# Side-chain edits to a minibinder against a DUF4432 family protein

Target, a DUF4432 family protein from Verrucomicrobiota: MERIHGAASYVLKSDLVEVAVTGDGGHLGPVTFRLGDRVVSPYALAPWLPDEVDQDLPVLLKNLRGDFLCLPFGPQEGGQPHGETANFPWEVLEQTGDTLLLHLDAGDIGACVKKSITIKPGHTALYIDHRIKGLEGDFNYGNHPILDLSGVNGRVTVSPFRWASVYPPYFSDPKDGASQALRRNATFSDLKHVPLQNGQTTDLTHYPARAGNDDLVMMVSAPATAEQPFAWSAVVFDGYVWLQLKNPADFPATLFWLSNGGRSAAPWNSRHTGRLGVEEVCSHFCDGVDVSRQDLLKEHGIPTTRHFSKDEKVSLRIIQGVAAVPEGFGAVAEIIPAGEGRITITGEHGASVDVEVDWQFVI

Starting design, a 79-residue minibinder: MDLEELLEDMEEALDKAHELYKKNKKYLDIYVAVFRNYYPLIGIAAKGDKDEEEIEKLEELEEFLEEMSEELKKLFAEQ

Predicted complex (target, then binder):
């Protein structure tokens, strides 16, 4: 393992992708992609090193970076926030030239978890497969990528969603030394018109924005169809797009954590800015597994847990990747299959790019 | 009760129940109970004209809120 941003990490590298994965918590970060002559690194690193903060903090917060598995998702009484999967050591079972296979026993829930990360030659993508075995009961979960858009005029969109809401209680309560901009519990159908606390609306498709605030929203993906077999999230940076593909049956919702300096308490110290969580979840917002088991959104047909059987192996798959886009591309409007192993990404102004990616992996 | 006033009071109940739950998970049932009444209220508030069933539901929500507000007062006094 190499020490990278203060944490011991395993490194997997291809001709086009390099990914570091922390031993403690299994956090992917940094991740770099080669796009022609350019190398890009869209994944966030915390603005602190692990040894610079209170050592009593969970490993999740000390190591905070990029993407990690949350199982269960959210805070837990007497346990690790986002689960042992985001906090405890992962060990290497196998590393090849294009695959890193890690393993963790999540003793608190009785699960054996494998994290498989594949980087295919010639692809600017990560193929992430979490294999869960031995788990019994109803659990929430998610993948938690965090992007760094500092100094970028980013454009943010998702595939069609059928329900969306700002987190109903305070996500960033002023009594806790925090601040949020969005009107809590506001439902919306359009990312361009999301209610603010002041009664006006804001356009979430532009980020960073609303400086000094941290907000959380949930968007429930439309069901898959033959023409749109996966759901997606997309963030346009300068000259390239970051994308995430999922099966909406495995991850019914996307959370945006709009982290732009709204947390004044340590370790945040108002320094966690310009960052965007693009979290693919099966969960009732960030309220944890016990609330998620209450099925509070069932009248909308929105599952907030998945049932696991002890004898069943469950595979949860996500693709994350990048592609170059021309100037003036704007926000992503559509991502659809272009045959096997290929997708077409179309911008809001009509330009398109084709990308080599095995989208069938998430189906 | 005025719909806007009911919304404000229910939001206050949600904030209080959330504060208790964040401190101690034994308050799960109180937090969940507020959600189970808040979501229907938000749905009704989004509509212009209300039918007879929705008016009946609002009366039930007012009763819930009165009882829950008293319970929250007691729980906060114990803090």
């Amino acid at each position: 393992m190499e020490r990278i941003h203060g944490a011991a990490s395993y490194v997997l590298k291809s001709d086009l992708v390099e990914v570091a994965v922390t031993g403690d918590g299994g956090h992917l970060g940094p991740v770099t992609f080669r796009l022609g002559d350019r190398v890009v690194s869209p994944y966030a690193l915390a603005p602190w090193l692990p040894d610079e903060v209170d050592q009593d903090l969970p490993v999740l917060l000390k190591n905070l970076r990029g993407d990690f598995l949350c199982l269960p998702f959210g805070p837990q009484e007497g346990g690790q926030p986002h689960g042992e999967t985001a906090n405890f050591p992962w060990e290497v079972l196998e590393q090849t030239g294009d695959t890193l296979l890690l393993h963790l026993d999540a003793g608190d829930i009785g699960a054996c978890v494998k994290k498989s990360i594949t980087i295919k030659p010639g692809h600017t993508a990560l193929y992430i497969d979490h294999r869960i075995k031995g788990l019994e009961g109803d659990f929430n979960y998610g993948n938690h990528p965090i992007l760094d858009l500092s100094g970028v005029n980013g454009r943010v969109t998702v595939s069609p969603f059928r329900w969306a809401s700002v987190y109903p209680p305070y996500f960033s309560d002023p009594k806790d030394g925090a601040s949020q901009a969005l009107r809590r519990n506001a439902t919306f159908s359009d990312l361009k018109h999301v209610p603010l606390q002041n009664g006006q609306t804001t356009d979430l498709t532009h980020y960073p924005a609303r400086a000094g605030n941290d907000d959380l929203v949930m968007m429930v993906s439309a069901p898959a169809t033959a023409e749109q077999p996966f759901a997606w999230s997309a963030v346009v940076f300068d000259g390239y797009v970051w994308l995430q593909l999922k099966n909406p049956a495995d991850f019914p919702a996307t959370l945006f954590w709009l982290s732009n300096g709204g947390r004044s308490a340590a370790p945040w110290n108002s320094r966690h800015t310009g960052r965007l969580g693009v979290e693919e979840v099966c969960s009732h917002f960030c309220d944890g597994v016990d609330v998620s088991r209450q099925d509070l959104l069932k009248e909308h047909g929105i599952p907030t847990t998945r049932h696991f059987s002890k004898d069943e192996k469950v595979s949860l798959r996500i693709i994350q990747g990048v592609a170059a886009v021309p100037e003036g591309f704007g926000a992503v409007a559509e991502i659809i299959p272009a045959g096997e192993g290929r997708i077409t990404i179309t911008g809001e102004h009509g330009a398109s790019v084709d990308v080599e990616v095995d989208w069938q992996f998430v189906i | 009760m005025d719909l806007e006033e009911l919304l404000e009071d229910m939001e206050e109940a949600l904030d209080k129940a959330h504060e208790l739950y964040k401190k101690n998970k034994k308050y799960l049932d109180i937090y969940v109970a507020v959600f189970r009444n808040y979501y229907p209220l938000i749905g009704i508030a989004a509509k212009g004209d209300k039918d007879e069933e929705e008016i009946e539901k609002l009366e039930e929500l007012e009763e819930f809120l009165e009882e829950m507000s008293e319970e929250l007062k007691k729980l906060f006094a114990e803090q």

The site on the target consisted largely of loops. Tyr167, Pro168, Pro169 and Tyr170 formed a ring-rich patch, with the basic Lys175 and Arg184 nearby. A second stretch, from His284 to His300, mixed polar side chains with the nonpolar Val291, Leu296 and Leu297. The binder met this surface with helix 1, helix 2 and the loop between them. All structures and effects on binding were computed, not measured experimentally.

## Helix 1 at the proline pair

The first edit, L14P, was predicted to destabilize the complex severely. The binder's Leu14 had rested against the target's Pro168 and Pro169, whereas the variant could not be placed reliably on the target. Proline lacks the backbone amide hydrogen that a helix uses, so it probably distorted helix 1 as well as removing the leucine's packing. The edit was dropped.

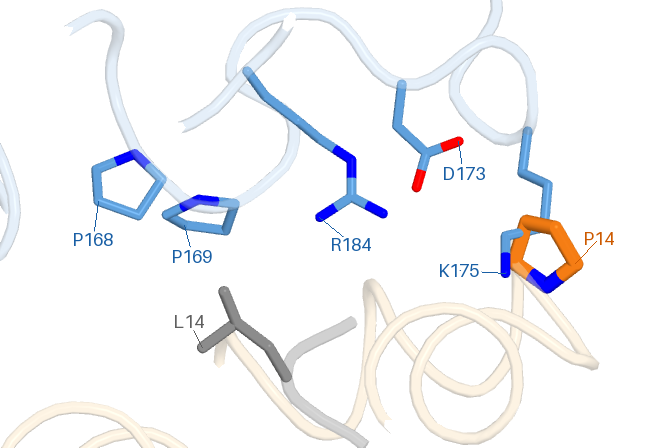
L14P, superimposed on the earlier design's pose near target Pro168 and Pro169, with the old side chain in gray, the new one in orange and target residues in blue. Each close-up shows one of several predicted models, with close polar atoms joined by dashes; only those that persist from model to model count as bonds in the text.

L14H came out behind the starting design in the prediction. Histidine still touched both prolines, and the binder's Tyr39 gained hydrogen bonds to target Trp163 and His300, but binder His18 and Tyr31 lost theirs to Tyr167 and Asp287, respectively. A polar, flat ring may have suited this nonpolar patch less well and disturbed its neighbors. Leu14 was retained.

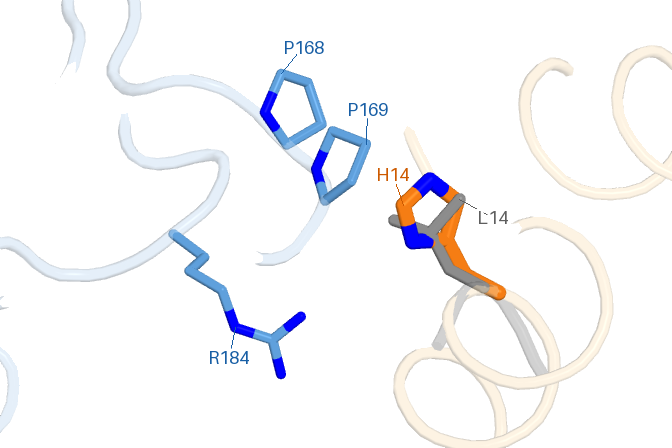
L14H beside target Pro168, Pro169 and Arg184.

## Helix 2 near Trp163

Y39H left the predicted binding essentially unchanged. The binder's Tyr39 had contacted target Pro168 and Leu297 and hydrogen-bonded to His284; histidine instead lay against Trp163 and hydrogen-bonded to His300. This region apparently offered alternative partners for a ring with a polar group. The edit was not carried forward.

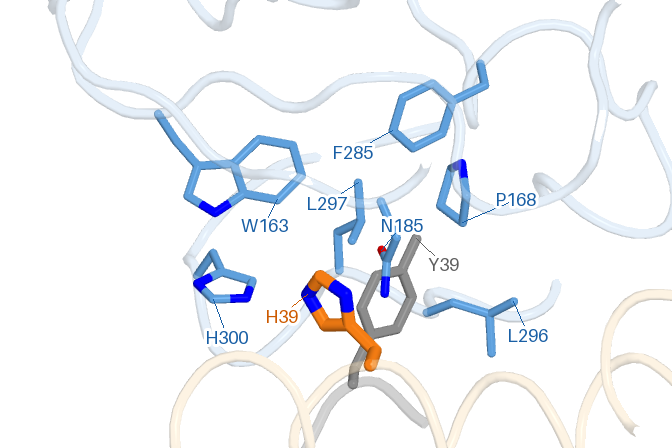
Y39H among target Trp163, Pro168, Leu297 and His300.

## The connecting loop

N24D was predicted to stabilize the complex, and the variant became the best design so far. The binder's Asn24 had only grazed target Glu77, and aspartate made no persistent contact, while binder Tyr39 picked up packing against Leu296. These contacts did not readily explain the gain, particularly as the edit placed a negative charge near a glutamate.

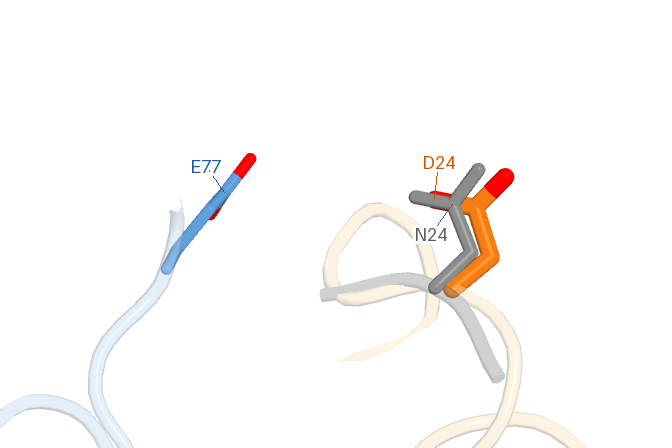
N24D in the binder's loop, shown with target Glu77.

## The C-terminal end of helix 1

E19S, made on the design carrying N24D, was expected to hurt binding. The binder's Glu19 had formed a salt bridge with target Lys175, and the short, neutral serine found no lasting partner. The hydrogen bond from binder Tyr31 to Tyr167 and the contact of Tyr39 with Leu296 also disappeared. Loss of the charge pair was the simplest explanation, and Glu19 stayed.

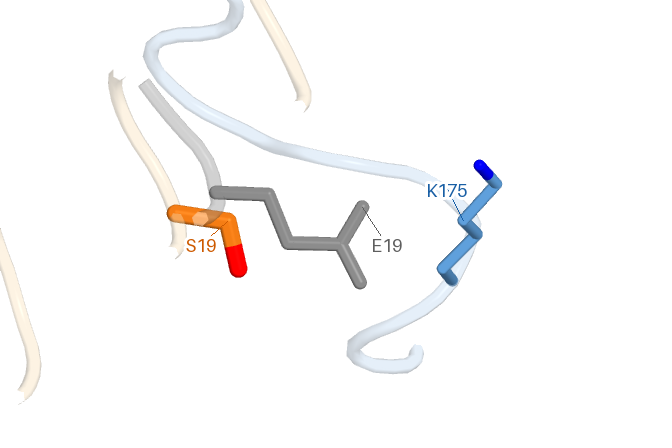
E19S opposite target Lys175.

In the next trial, Y21F fell behind the best design so far in the prediction. Either ring lay against target Val291, but the binder's second helix changed: Tyr31 exchanged its hydrogen bond to Tyr167 for contact with Pro169, Arg36 lost a hydrogen bond to Gln294, and Tyr38 lost contact with Pro168. The Tyr21 hydroxyl had no evident target partner, so its contribution may have been indirect. Tyrosine was kept.

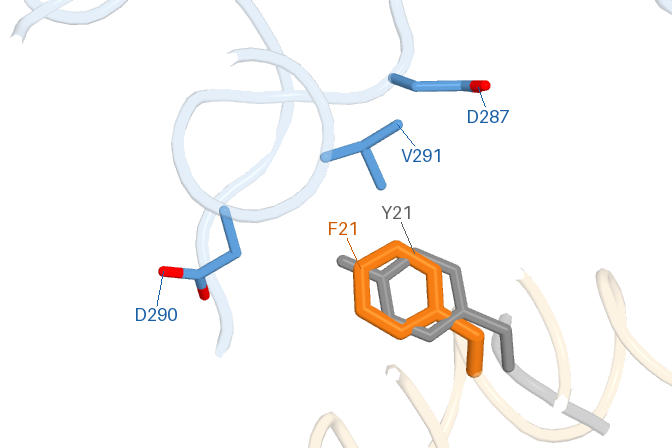
Y21F near target Asp287, Asp290 and Val291.

## The binding face of helix 2

A large destabilization was predicted for Y38E, which was discarded. The binder's Tyr38 had covered target Pro168 and Asn185; with glutamate, no dependable binding arrangement emerged. Replacing a broad ring with a carboxylate probably removed packing and put a charge where shedding water would be costly.

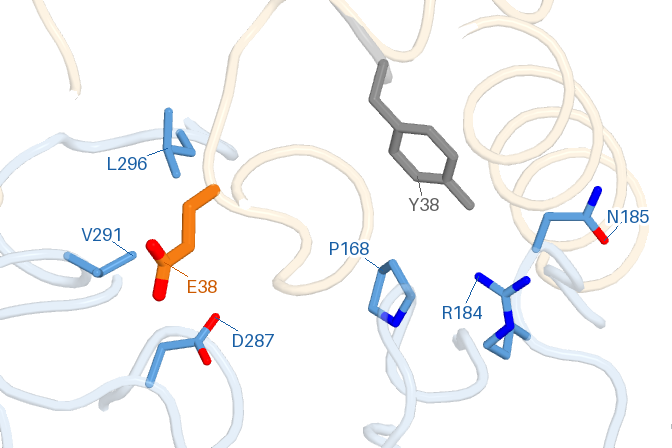
Y38E, overlaid on the earlier design's pose, with target Pro168, Arg184 and Asn185.

L28M came out about level with the best design so far in the prediction. Methionine contacted target Asp290 and Val291 just as the binder's leucine had, suggesting that either nonpolar side chain could fill this space. Leu28 remained.

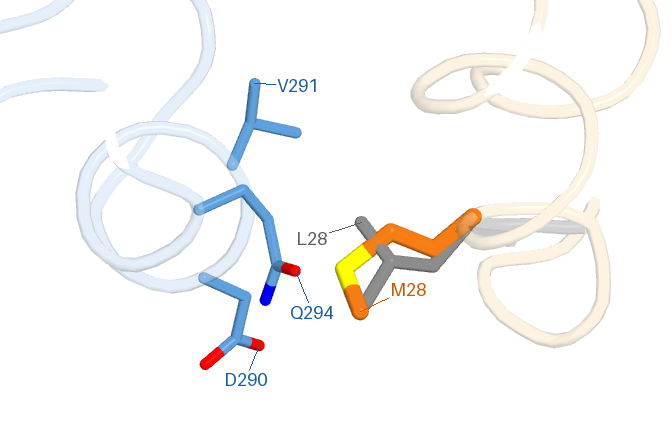
L28M alongside target Asp290, Val291 and Gln294.

The F35H edit was expected to hurt, and was not adopted. Histidine preserved the contacts of binder Phe35 with target Pro168, His284 and Leu296. Elsewhere in the binder, Tyr39 gained contact with Pro168, but Tyr31 and Arg36 lost their hydrogen bonds to Tyr167 and Gln294. The smaller, more polar ring probably matched this largely nonpolar pocket less well.

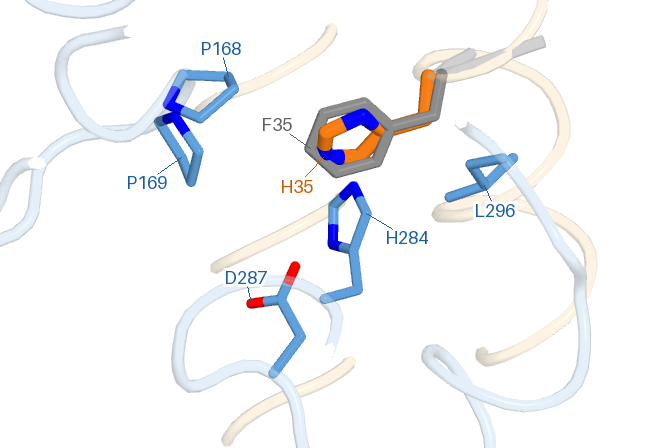
F35H amid target Pro168, Pro169, His284 and Leu296.

With V32N, the design came out far behind in the prediction. The binder's Val32 had sat against target Gln294, and the variant yielded no trustworthy model of the complex. Asparagine may have introduced an amide with no hydrogen-bond partner into a snug space, although valine's modest contact did not account for so large an effect. Val32 was retained.

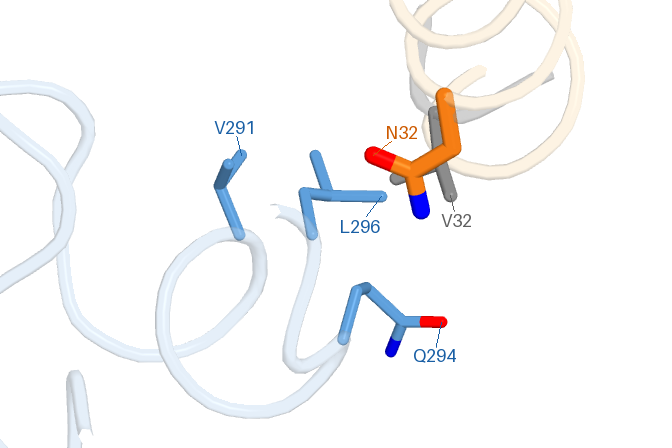
V32N with target Val291, Gln294 and Leu296.

## Helix 1 along Tyr167 and Arg184

H18Y was predicted to destabilize the complex. The binder's His18 had hydrogen-bonded to target Tyr167 and leaned on both Tyr167 and Pro169; tyrosine kept only the proline contact. Binder Tyr31 also lost its hydrogen bond to Tyr167 while gaining contact with Pro169. The longer side chain presumably could not put a polar atom where histidine's ring nitrogen had been, and His18 stayed.

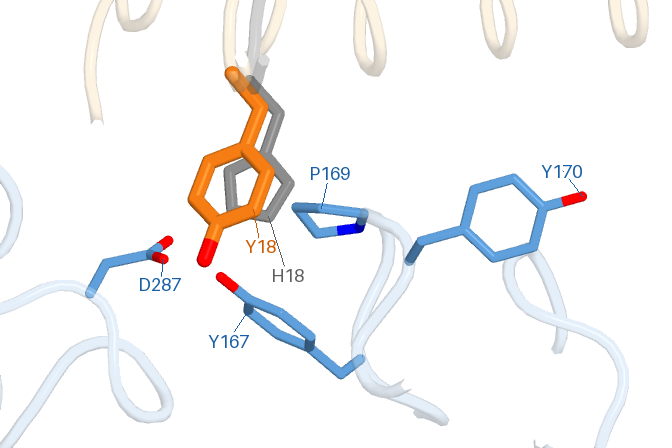
H18Y next to target Tyr167, Pro169 and Tyr170.

E11Q came out ahead in the prediction and joined N24D in the best design so far. The binder's Glu11 had formed a salt bridge with target Arg184 and a hydrogen bond with Asn185. Glutamine instead lay along Arg184 and hydrogen-bonded to the backbone of Pro168. Unlike a carboxylate, its amide can donate to a backbone carbonyl, which plausibly outweighed the lost charge pair, especially as binder Asp15 still paired with Arg184. Binder Tyr31 also gained contact with Pro169, while Arg36 lost its hydrogen bond to Gln294.

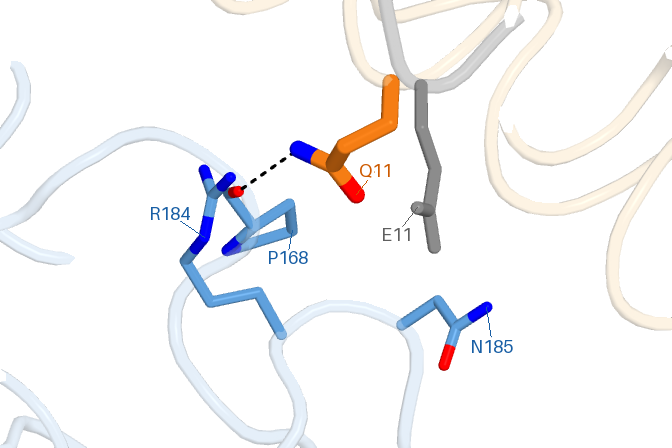
E11Q beside target Pro168, Arg184 and Asn185.

## Helix 2 at His284

F35Y, added to the design with both retained edits, was expected to hurt binding greatly. The new hydroxyl hydrogen-bonded to target His284, but the ring lost Phe35's contacts with Pro169 and Phe285. Binder His18 and Tyr39 gained hydrogen bonds to Asp287 and His300, while Tyr31 and Tyr39 lost packing against Pro169 and Leu297. Together with F35H, this suggested that close nonpolar fit mattered more here than added polar interactions. Phe35 was kept.

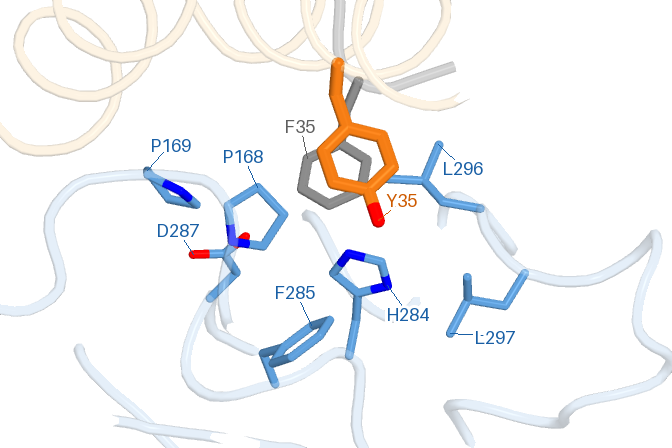
F35Y among target Pro168, Pro169, His284, Phe285 and Leu296.

## The interface as a whole

The best design overall carried N24D and E11Q, and came out far ahead of the starting design in the prediction, with a confidently modeled interface.

Final sequence: MDLEELLEDMQEALDKAHELYKKDKKYLDIYVAVFRNYYPLIGIAAKGDKDEEEIEKLEELEEFLEEMSEELKKLFAEQ

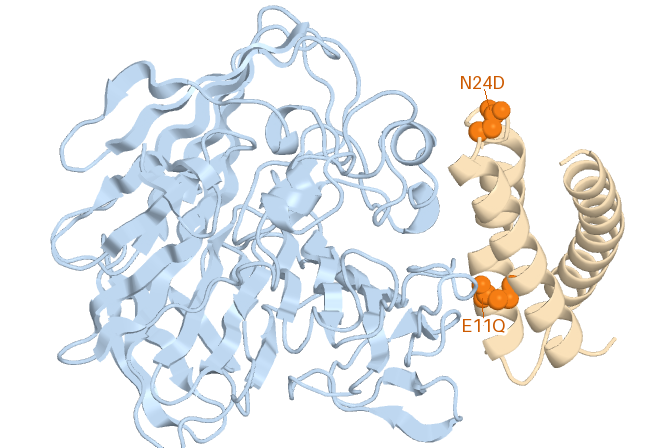
The final complex, with the target in pale blue, the binder in pale orange and the side chains from E11Q and N24D as orange spheres.

The predictions favored a binder that covered the target's Pro168 and Pro169 with nonpolar and aromatic side chains: leucine at binder position 14, phenylalanine at 35 and tyrosine at 38. Binder Tyr21, Leu28 and Val32 extended this packing over target Val291 and Gln294. Methionine was tolerated at 28, as was histidine at 39. Around that core, the favored polar residues were an amide donor at 11 for the Pro168 backbone, histidine at 18 for Tyr167 and an acid at 19 for Lys175. Aspartate at 24 was also preferred, for unclear reasons.

The changes to avoid, according to the predictions, were proline within helix 1, more polar side chains at 14, 32, 35 or 38, tyrosine at 18, and removal of the charge at 19 or the hydroxyl at 21. Extra hydrogen bonds were not expected to make up for disturbed packing in the core.